# Mutations in a nanobody against a DUF930 domain-containing protein

The target is a DUF930 domain-containing protein from Pseudomonadota.

Target sequence: MSRRFMMAVGLGFLLAPAASAAPLEDTLAKMSPEFRAHQVCILRGLTAVRQEPALRKADRMKTSIFRPAVVEGTKLTASGGAVRAAGHWYALSFTCDLSGDWKKATSFSFVLGREIPQGDWERLGLWR

Starting nanobody, numbered sequentially along the chain: EVQLVESGGGLVQAGGSLRLSCVASGITIEDLVMAWYRQPPGNERDWVATIFYKLTAYADSVKGRFTVSRDNAKNTLYLQMNSLEPEDTATYYCWDRRNKIWGQGTLVTVSS

All structures and binding outcomes described here are computed, and none has been measured.

## Trial 1: Asp31→Trp

If Asp31→Trp is engineered into CDR1 of the binder, the target is predicted to hold it about as tightly as before. Asp31 only grazes target Leu112, Gly113 and Arg114, whereas tryptophan packs against Arg114. That packing may merely make up for removing a negative charge near the arginine. The starting design remains the reference, the best design so far.

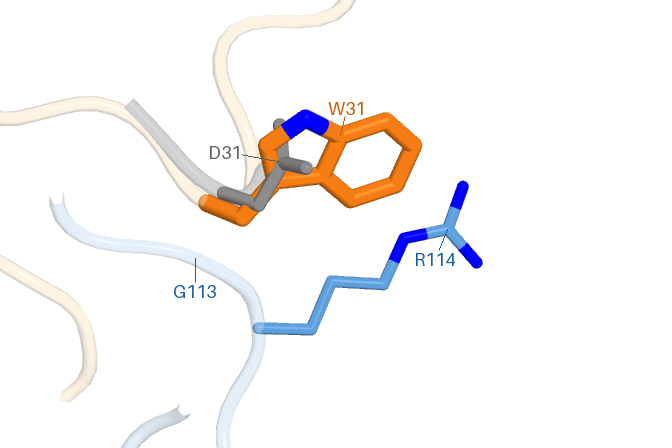
Asp31→Trp beside target Gly113 and Arg114, with the old side chain in gray, the new one in orange and target residues in blue. Only one of the repeated predictions is pictured each time, with dashes for its possible hydrogen bonds; only those that persist from model to model count as bonds in the text.

## Trial 2: Thr50→Ser

With Thr50→Ser in CDR2, predicted binding goes up. Threonine rests against target Ala54, while serine instead hydrogen-bonds to Glu52 in the same target loop. Dropping the methyl group may give the hydroxyl more freedom to reach the carboxylate. This variant becomes the reference.

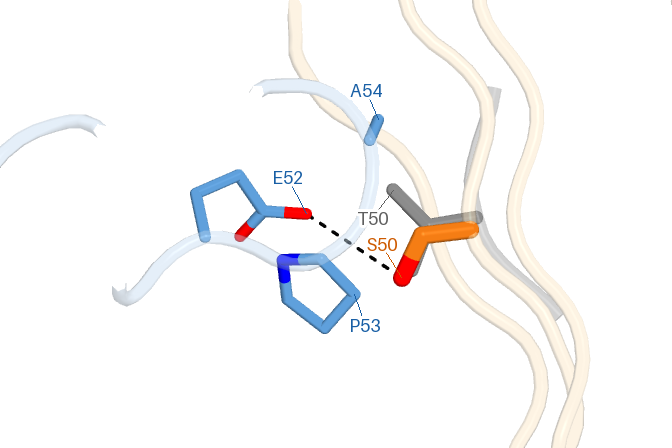
Thr50→Ser with target Glu52, Pro53 and Ala54.

## Trial 3: Phe52→Val

When the binder is modified by Phe52→Val in CDR2, its predicted affinity falls sharply. The phenyl ring lies against target Leu55, Tyr90 and Leu112, linking a loop residue to strand residues. Valine, probably too short to span this hydrophobic patch, yields no reliably modelled complex. Phe52 stays.

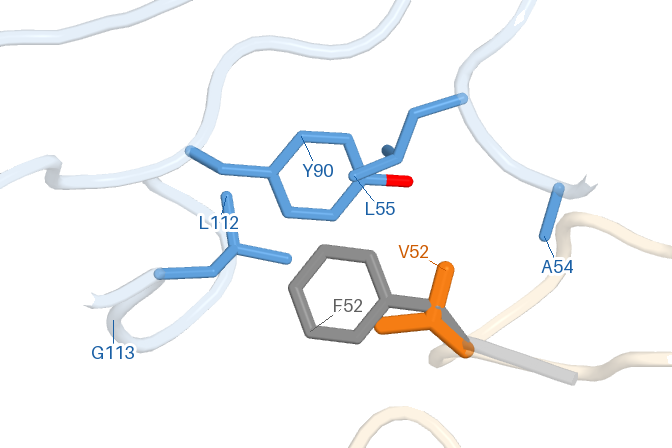
Phe52→Val with target Leu55, Tyr90 and Leu112.

## Trial 4: Val33→Tyr

Versus the reference, the Val33→Tyr variant is predicted to be the stronger binder. Valine, in CDR1, reaches only target Glu52. Tyrosine keeps that contact, extends to Ala54, Leu55 and Leu112, and hydrogen-bonds to the Ala54 backbone, suggesting that a ring with a polar tip suits this space.

Elsewhere, binder Arg97 gains a hydrogen bond to the backbone of target Phe110, and binder Leu55 loses contact with target Leu55. Tyr33 joins Ser50 in the reference.

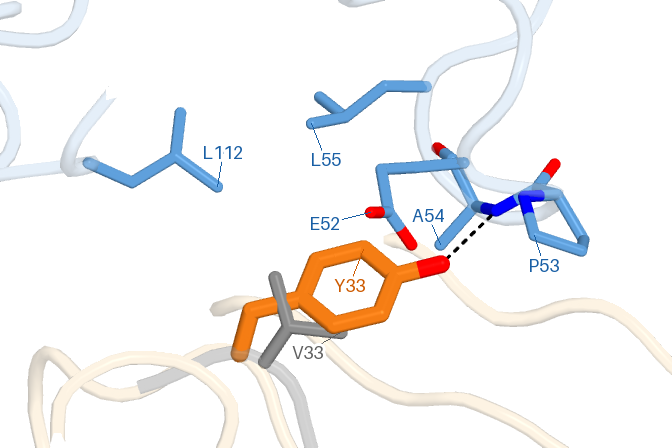
Val33→Tyr with target Glu52, Ala54, Leu55 and Leu112.

## Trial 5: Tyr53→Lys

Predicted binding under Tyr53→Lys, in CDR2, is impaired. Tyrosine packs against target Tyr90, Arg114 and Glu115 and hydrogen-bonds to the Glu115 backbone. Lysine retains only the Tyr90 contact and forms no salt bridge with Glu115, so a flexible cation seems a poor substitute for the broad ring. Tyr53 is kept.

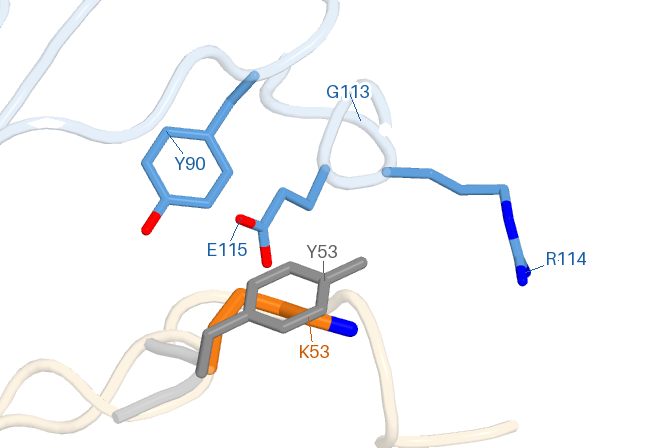
Tyr53→Lys with target Tyr90, Arg114 and Glu115.

## Trial 6: Tyr33→Trp

If Tyr33→Trp is introduced, the target is expected to find the binder a much looser partner. Tyrosine fits among target Glu52, Ala54, Leu55 and Leu112, but the tryptophan variant has no dependable placement on the target. The indole may be too wide, and it lacks the hydroxyl that probably bonds to the Ala54 backbone. The mutation is dropped.

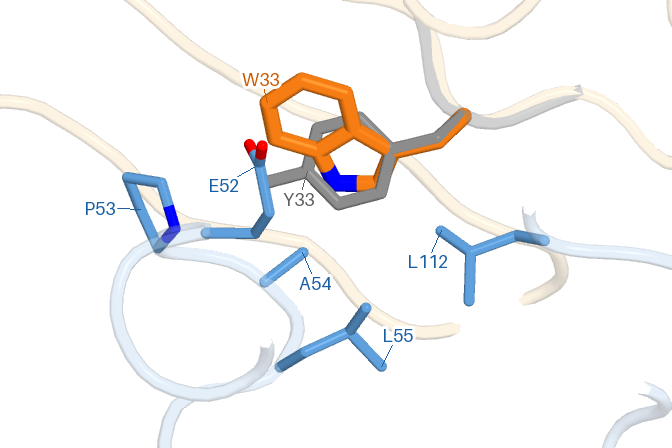
Tyr33→Trp, overlaid on the reference pose, with target Glu52, Ala54, Leu55 and Leu112.

## Trial 7: Phe52→Gly

Making Phe52→Gly sends predicted binding far down. Glycine leaves no side chain to cover target Leu55, Tyr90 and Leu112, and may also loosen CDR2. As with valine, the model cannot place the binder with confidence, and the reference is unchanged.

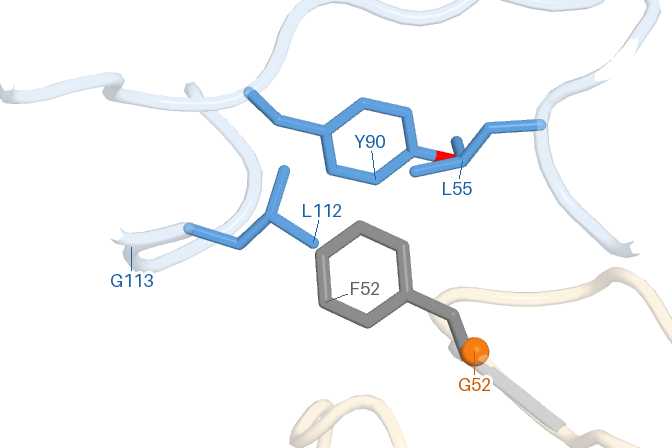
Phe52→Gly, overlaid on the reference pose, with target Leu55, Tyr90 and Leu112.

## Trial 8: Phe52→Ile

Through Phe52→Ile, the binder's computed affinity drops steeply. Isoleucine is strongly hydrophobic, yet no trustworthy complex emerges. The patch formed by target Leu55, Tyr90 and Leu112 therefore appears to need the reach or flat face of a ring as well as nonpolar character. Phe52 is retained.

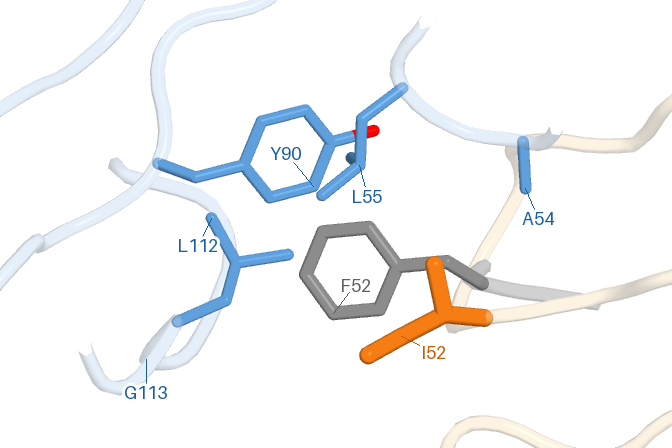
Phe52→Ile with target Leu55, Tyr90 and Leu112.

## Trial 9: Ser50→Lys

Compared with the reference, the Ser50→Lys variant is predicted to be a far weaker binder. In the reference, which now includes Tyr33, Ser50 only brushes target Pro53 and Ala54, and its earlier hydrogen bond to Glu52 is no longer evident. Lysine gives no credible binding pose despite that nearby acid, perhaps because a long side chain crowds the target loop. Ser50 stays.

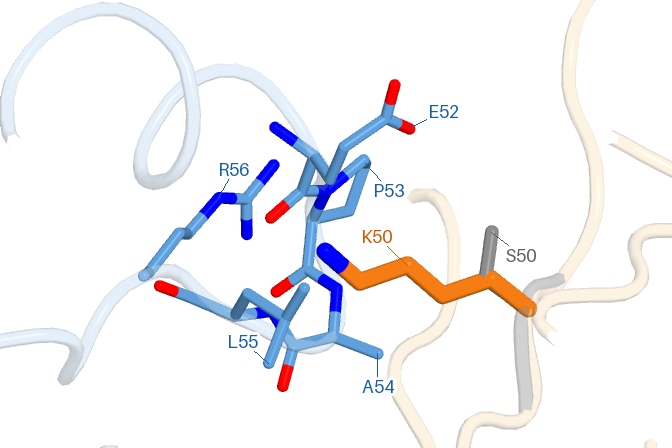
Ser50→Lys, overlaid on the reference pose, with target Glu52, Pro53 and Ala54.

## Trial 10: Leu55→Asp

Modelled binding under Leu55→Asp, in the binder's CDR2, is severely impaired. The leucine sits against target Ala54 and Tyr90, while the aspartate variant cannot be positioned reliably. Losing this nonpolar packing is a likely cause, possibly compounded by the cost of burying a charge. The binder keeps Leu55.

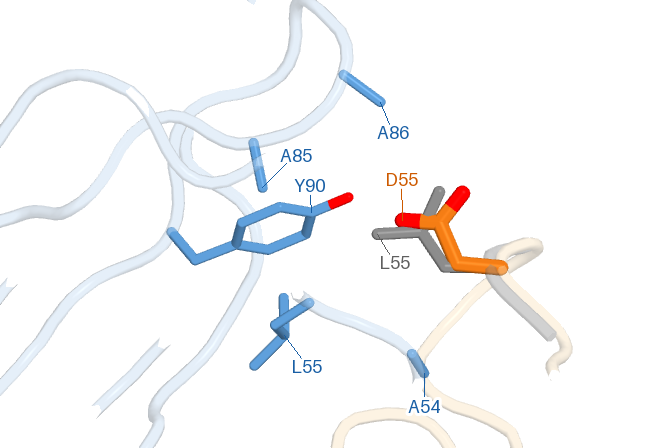
Binder Leu55→Asp, overlaid on the reference pose, with target Ala54, Leu55 and Tyr90.

## Trial 11: Tyr33→Pro

If Tyr33→Pro is built into the binder, the predicted association becomes much looser. Proline touches only target Glu52, giving up Ala54, Leu55, Leu112 and the backbone hydrogen bond.

Binder Tyr53 also loses its hydrogen bond to target Glu115, and binder Arg97 lets go of target Phe110. Renewed contact between binder Leu55 and target Leu55 does not compensate. Tyr33, which seems to support its neighbors, remains.

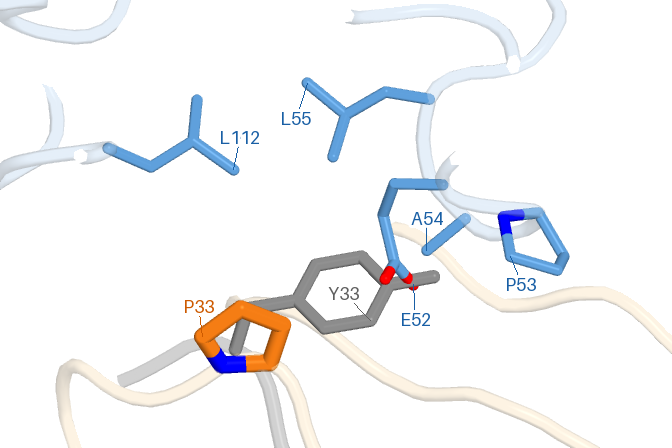
Tyr33→Pro with target Glu52, Ala54, Leu55 and Leu112.

## Trial 12: Lys54→Arg

With Lys54→Arg in CDR2, predicted binding increases. Lys54 contacts target His88 and Glu115 in the starting design but has no persistent partner in the reference. Arginine packs against His88, hydrogen-bonds to His88 and Tyr90, and forms a salt bridge with Glu115. Binder Ala57 also gains contact with target Ala54.

Since the charge is unchanged, the advantage probably lies in the flat guanidinium group, which can donate hydrogen bonds in several directions. Arg54 is carried forward with Tyr33 and Ser50.

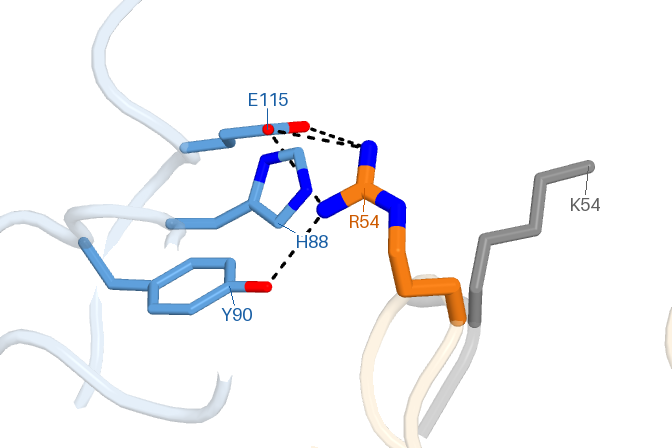
Lys54→Arg with target His88, Tyr90 and Glu115.

## Trial 13: Leu55→Ala

When the binder carries Leu55→Ala, its predicted affinity falls greatly. Leucine packs against target Ala54 and Tyr90, whereas the variant adopts a different pose, with alanine against target Thr27, Lys30 and Met31. Together with the aspartate result, this suggests that leucine's nonpolar bulk helps hold the binder at its original site. Leu55 is kept.

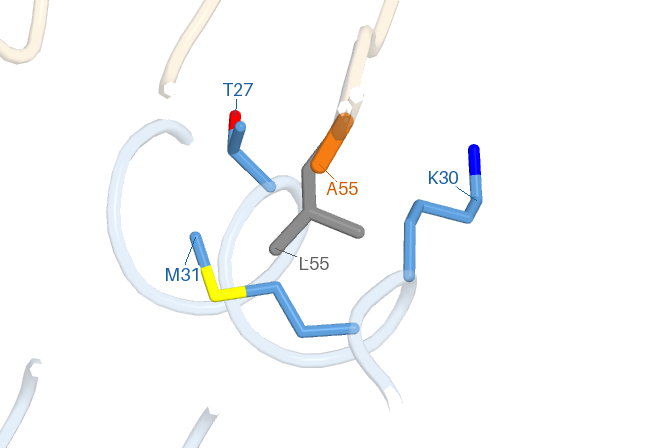
Binder Leu55→Ala, with the reference binder overlaid on the new pose, beside target Thr27, Lys30 and Met31.

## Trial 14: Tyr33→Pro

Against the reference that now contains Arg54, the Tyr33→Pro variant is again predicted to be much the weaker binder. Proline reaches target Glu52 and Leu112 this time, but not Ala54 or Leu55. Binder Arg97 again releases target Phe110, and binder Ala57 leaves target Ala54, while binder Leu55 regains target Leu55. Arg54 apparently cannot offset the missing tyrosine, and the reference stands.

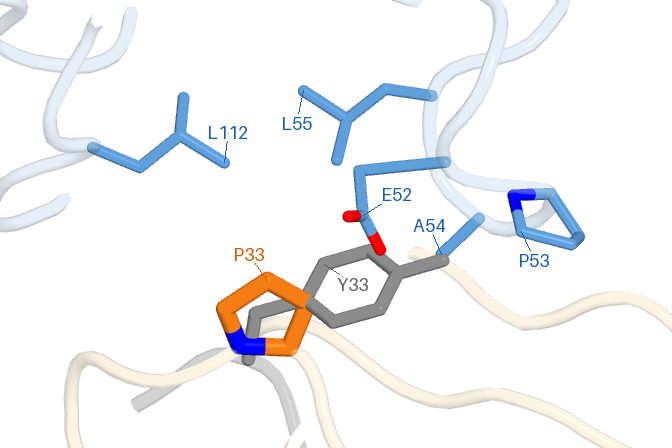
Tyr33→Pro with target Glu52, Ala54, Leu55 and Leu112.

## Trial 15: Ser50→Asp

Computed binding under Ser50→Asp is weakened. Serine lightly touches target Pro53 and Ala54. Aspartate packs against Pro53 but brings its negative charge close to target Glu52, which probably repels it. Binder Ala57 loses target Ala54, and binder Arg97 loses its hydrogen bond to target Phe110. Ser50 is retained, having fared better than a residue of either charge.

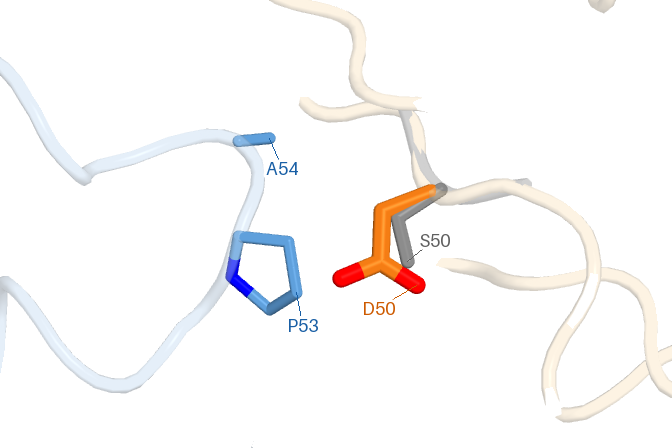
Ser50→Asp, with the reference binder overlaid on the new pose, beside target Pro53 and Ala54.

## Trial 16: Tyr53→Arg

If Tyr53→Arg is engineered into the binder, the target is predicted to hold it far more loosely. Like lysine, arginine keeps target Tyr90 but loses Arg114 and Glu115, including the backbone hydrogen bond. Neighboring binder Arg54 also loses its hydrogen bonds to target His88 and Tyr90. Another cation may be unwelcome so close to binder Arg54 and target Arg114. Tyr53 stays.

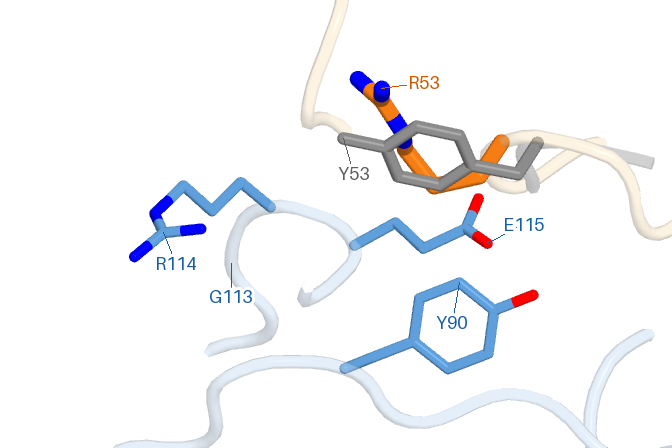
Tyr53→Arg with target Tyr90, Arg114 and Glu115.

## Trial 17: Tyr53→Phe

Making Tyr53→Phe lowers predicted binding. The ring still packs against target Tyr90, Arg114 and Glu115, but the hydrogen bond to the Glu115 backbone disappears, as do those from binder Arg54 to target His88 and Tyr90. Because only the hydroxyl is removed, it appears to matter both directly and by steadying the adjacent polar network. The mutation is not adopted.

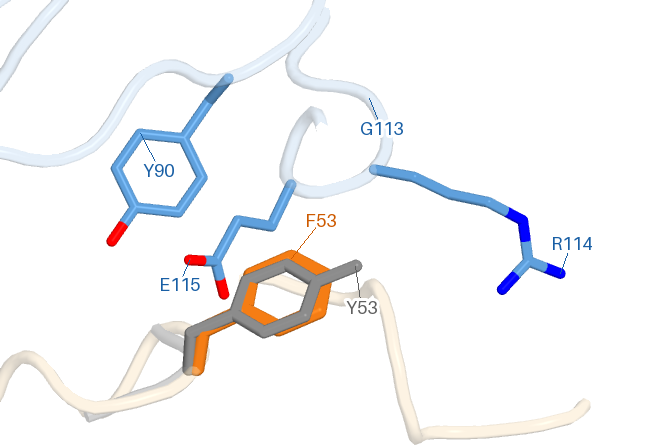
Tyr53→Phe with target Tyr90, Arg114 and Glu115.

## Trial 18: Arg97→Tyr

Through Arg97→Tyr in CDR3, the binder's expected affinity falls substantially. Arginine packs against target Glu52 and Phe110, forming a salt bridge with the former and a hydrogen bond to the backbone of the latter. Tyrosine retains only the packing on Glu52, and binder Ala57 loses target Ala54. The position seems to call for a long cation that can link loop and strand, and Arg97 remains.

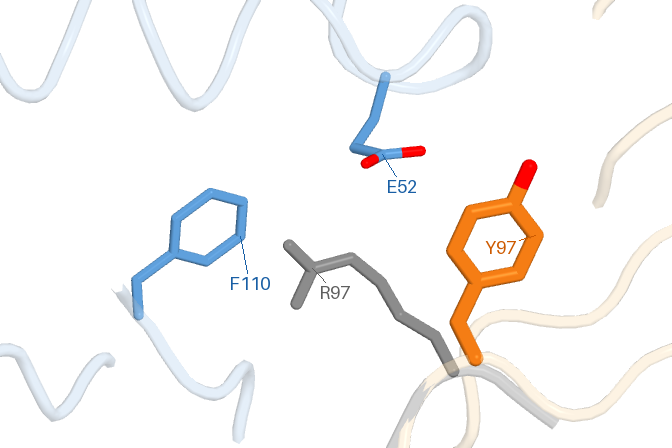
Arg97→Tyr with target Glu52 and Phe110.

## Trial 19: Tyr33→Leu

Versus the reference, the Tyr33→Leu variant is predicted to be the weaker binder. Leucine keeps target Glu52 and Leu112 but loses Ala54, Leu55 and the backbone hydrogen bond. Binder Arg98 gains contact with target Val111, while binder Ala57 loses target Ala54. An aliphatic side chain seems to do only part of tyrosine's job, so Tyr33 is kept.

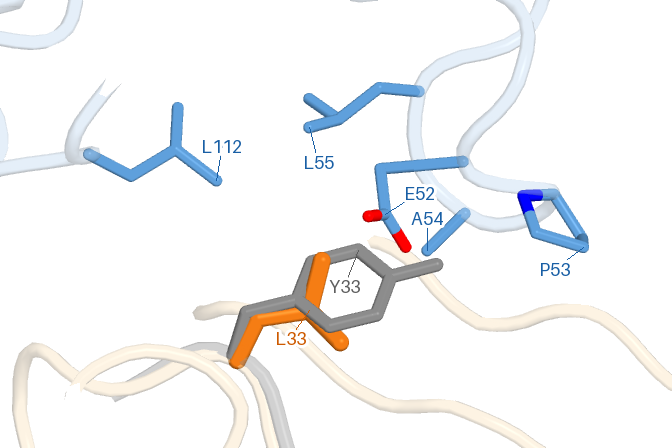
Tyr33→Leu with target Glu52, Ala54, Leu55 and Leu112.

## Final design

The best design overall carries Val33→Tyr/Thr50→Ser/Lys54→Arg. It is predicted to bind far better than the starting nanobody, and its interface is modelled with confidence.

Final sequence: EVQLVESGGGLVQAGGSLRLSCVASGITIEDLYMAWYRQPPGNERDWVASIFYRLTAYADSVKGRFTVSRDNAKNTLYLQMNSLEPEDTATYYCWDRRNKIWGQGTLVTVSS

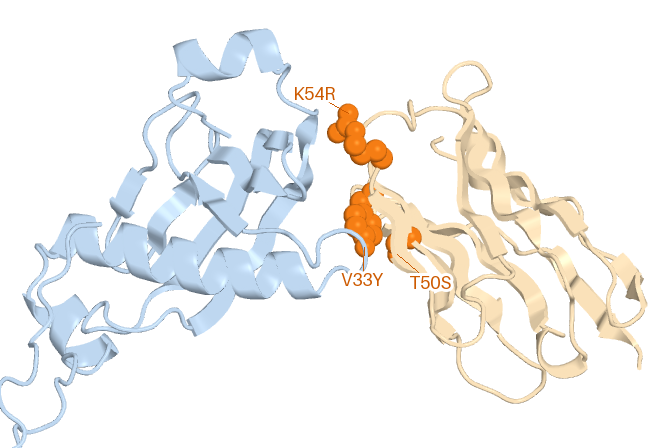
The whole final complex, with the target in pale blue, the binder in pale orange and the side chains that differ from the start as orange spheres.

## What the target wants from a binder

The predictions favor a binder that covers the hydrophobic surface where the target's Ala54 and Leu55 meet its strand residues Tyr90 and Leu112. Binder Tyr33, Phe52 and Leu55 share this task. Position 33 does best with tyrosine, which combines a ring of suitable size with a backbone hydrogen bond. Position 52 appears to need its aromatic ring, and position 55 a sizeable nonpolar side chain.

Around this core, the predictions favor specific polar groups. Binder Tyr53 uses its ring and hydroxyl near target Glu115, Arg54 engages target His88, Tyr90 and Glu115, and Arg97 joins target Glu52 to the Phe110 backbone. Position 50 is best small and neutral, as in serine.

Position 31 tolerates tryptophan without predicted gain, and the retained Asp31 forms a salt bridge with target Arg114 in the final model. Binder Trp47 and Ala57 rest on target Pro53, and binder Arg98 hydrogen-bonds to the backbone of target Leu112, but these binder positions are untested.

The predictions disfavor shrinking binder residues 52 or 55, replacing Tyr33 with either a smaller or a bulkier residue, and removing the hydroxyl of Tyr53 or the guanidinium of Arg97. They also argue against either charge at position 50, a cation at 53 and an acid at 55.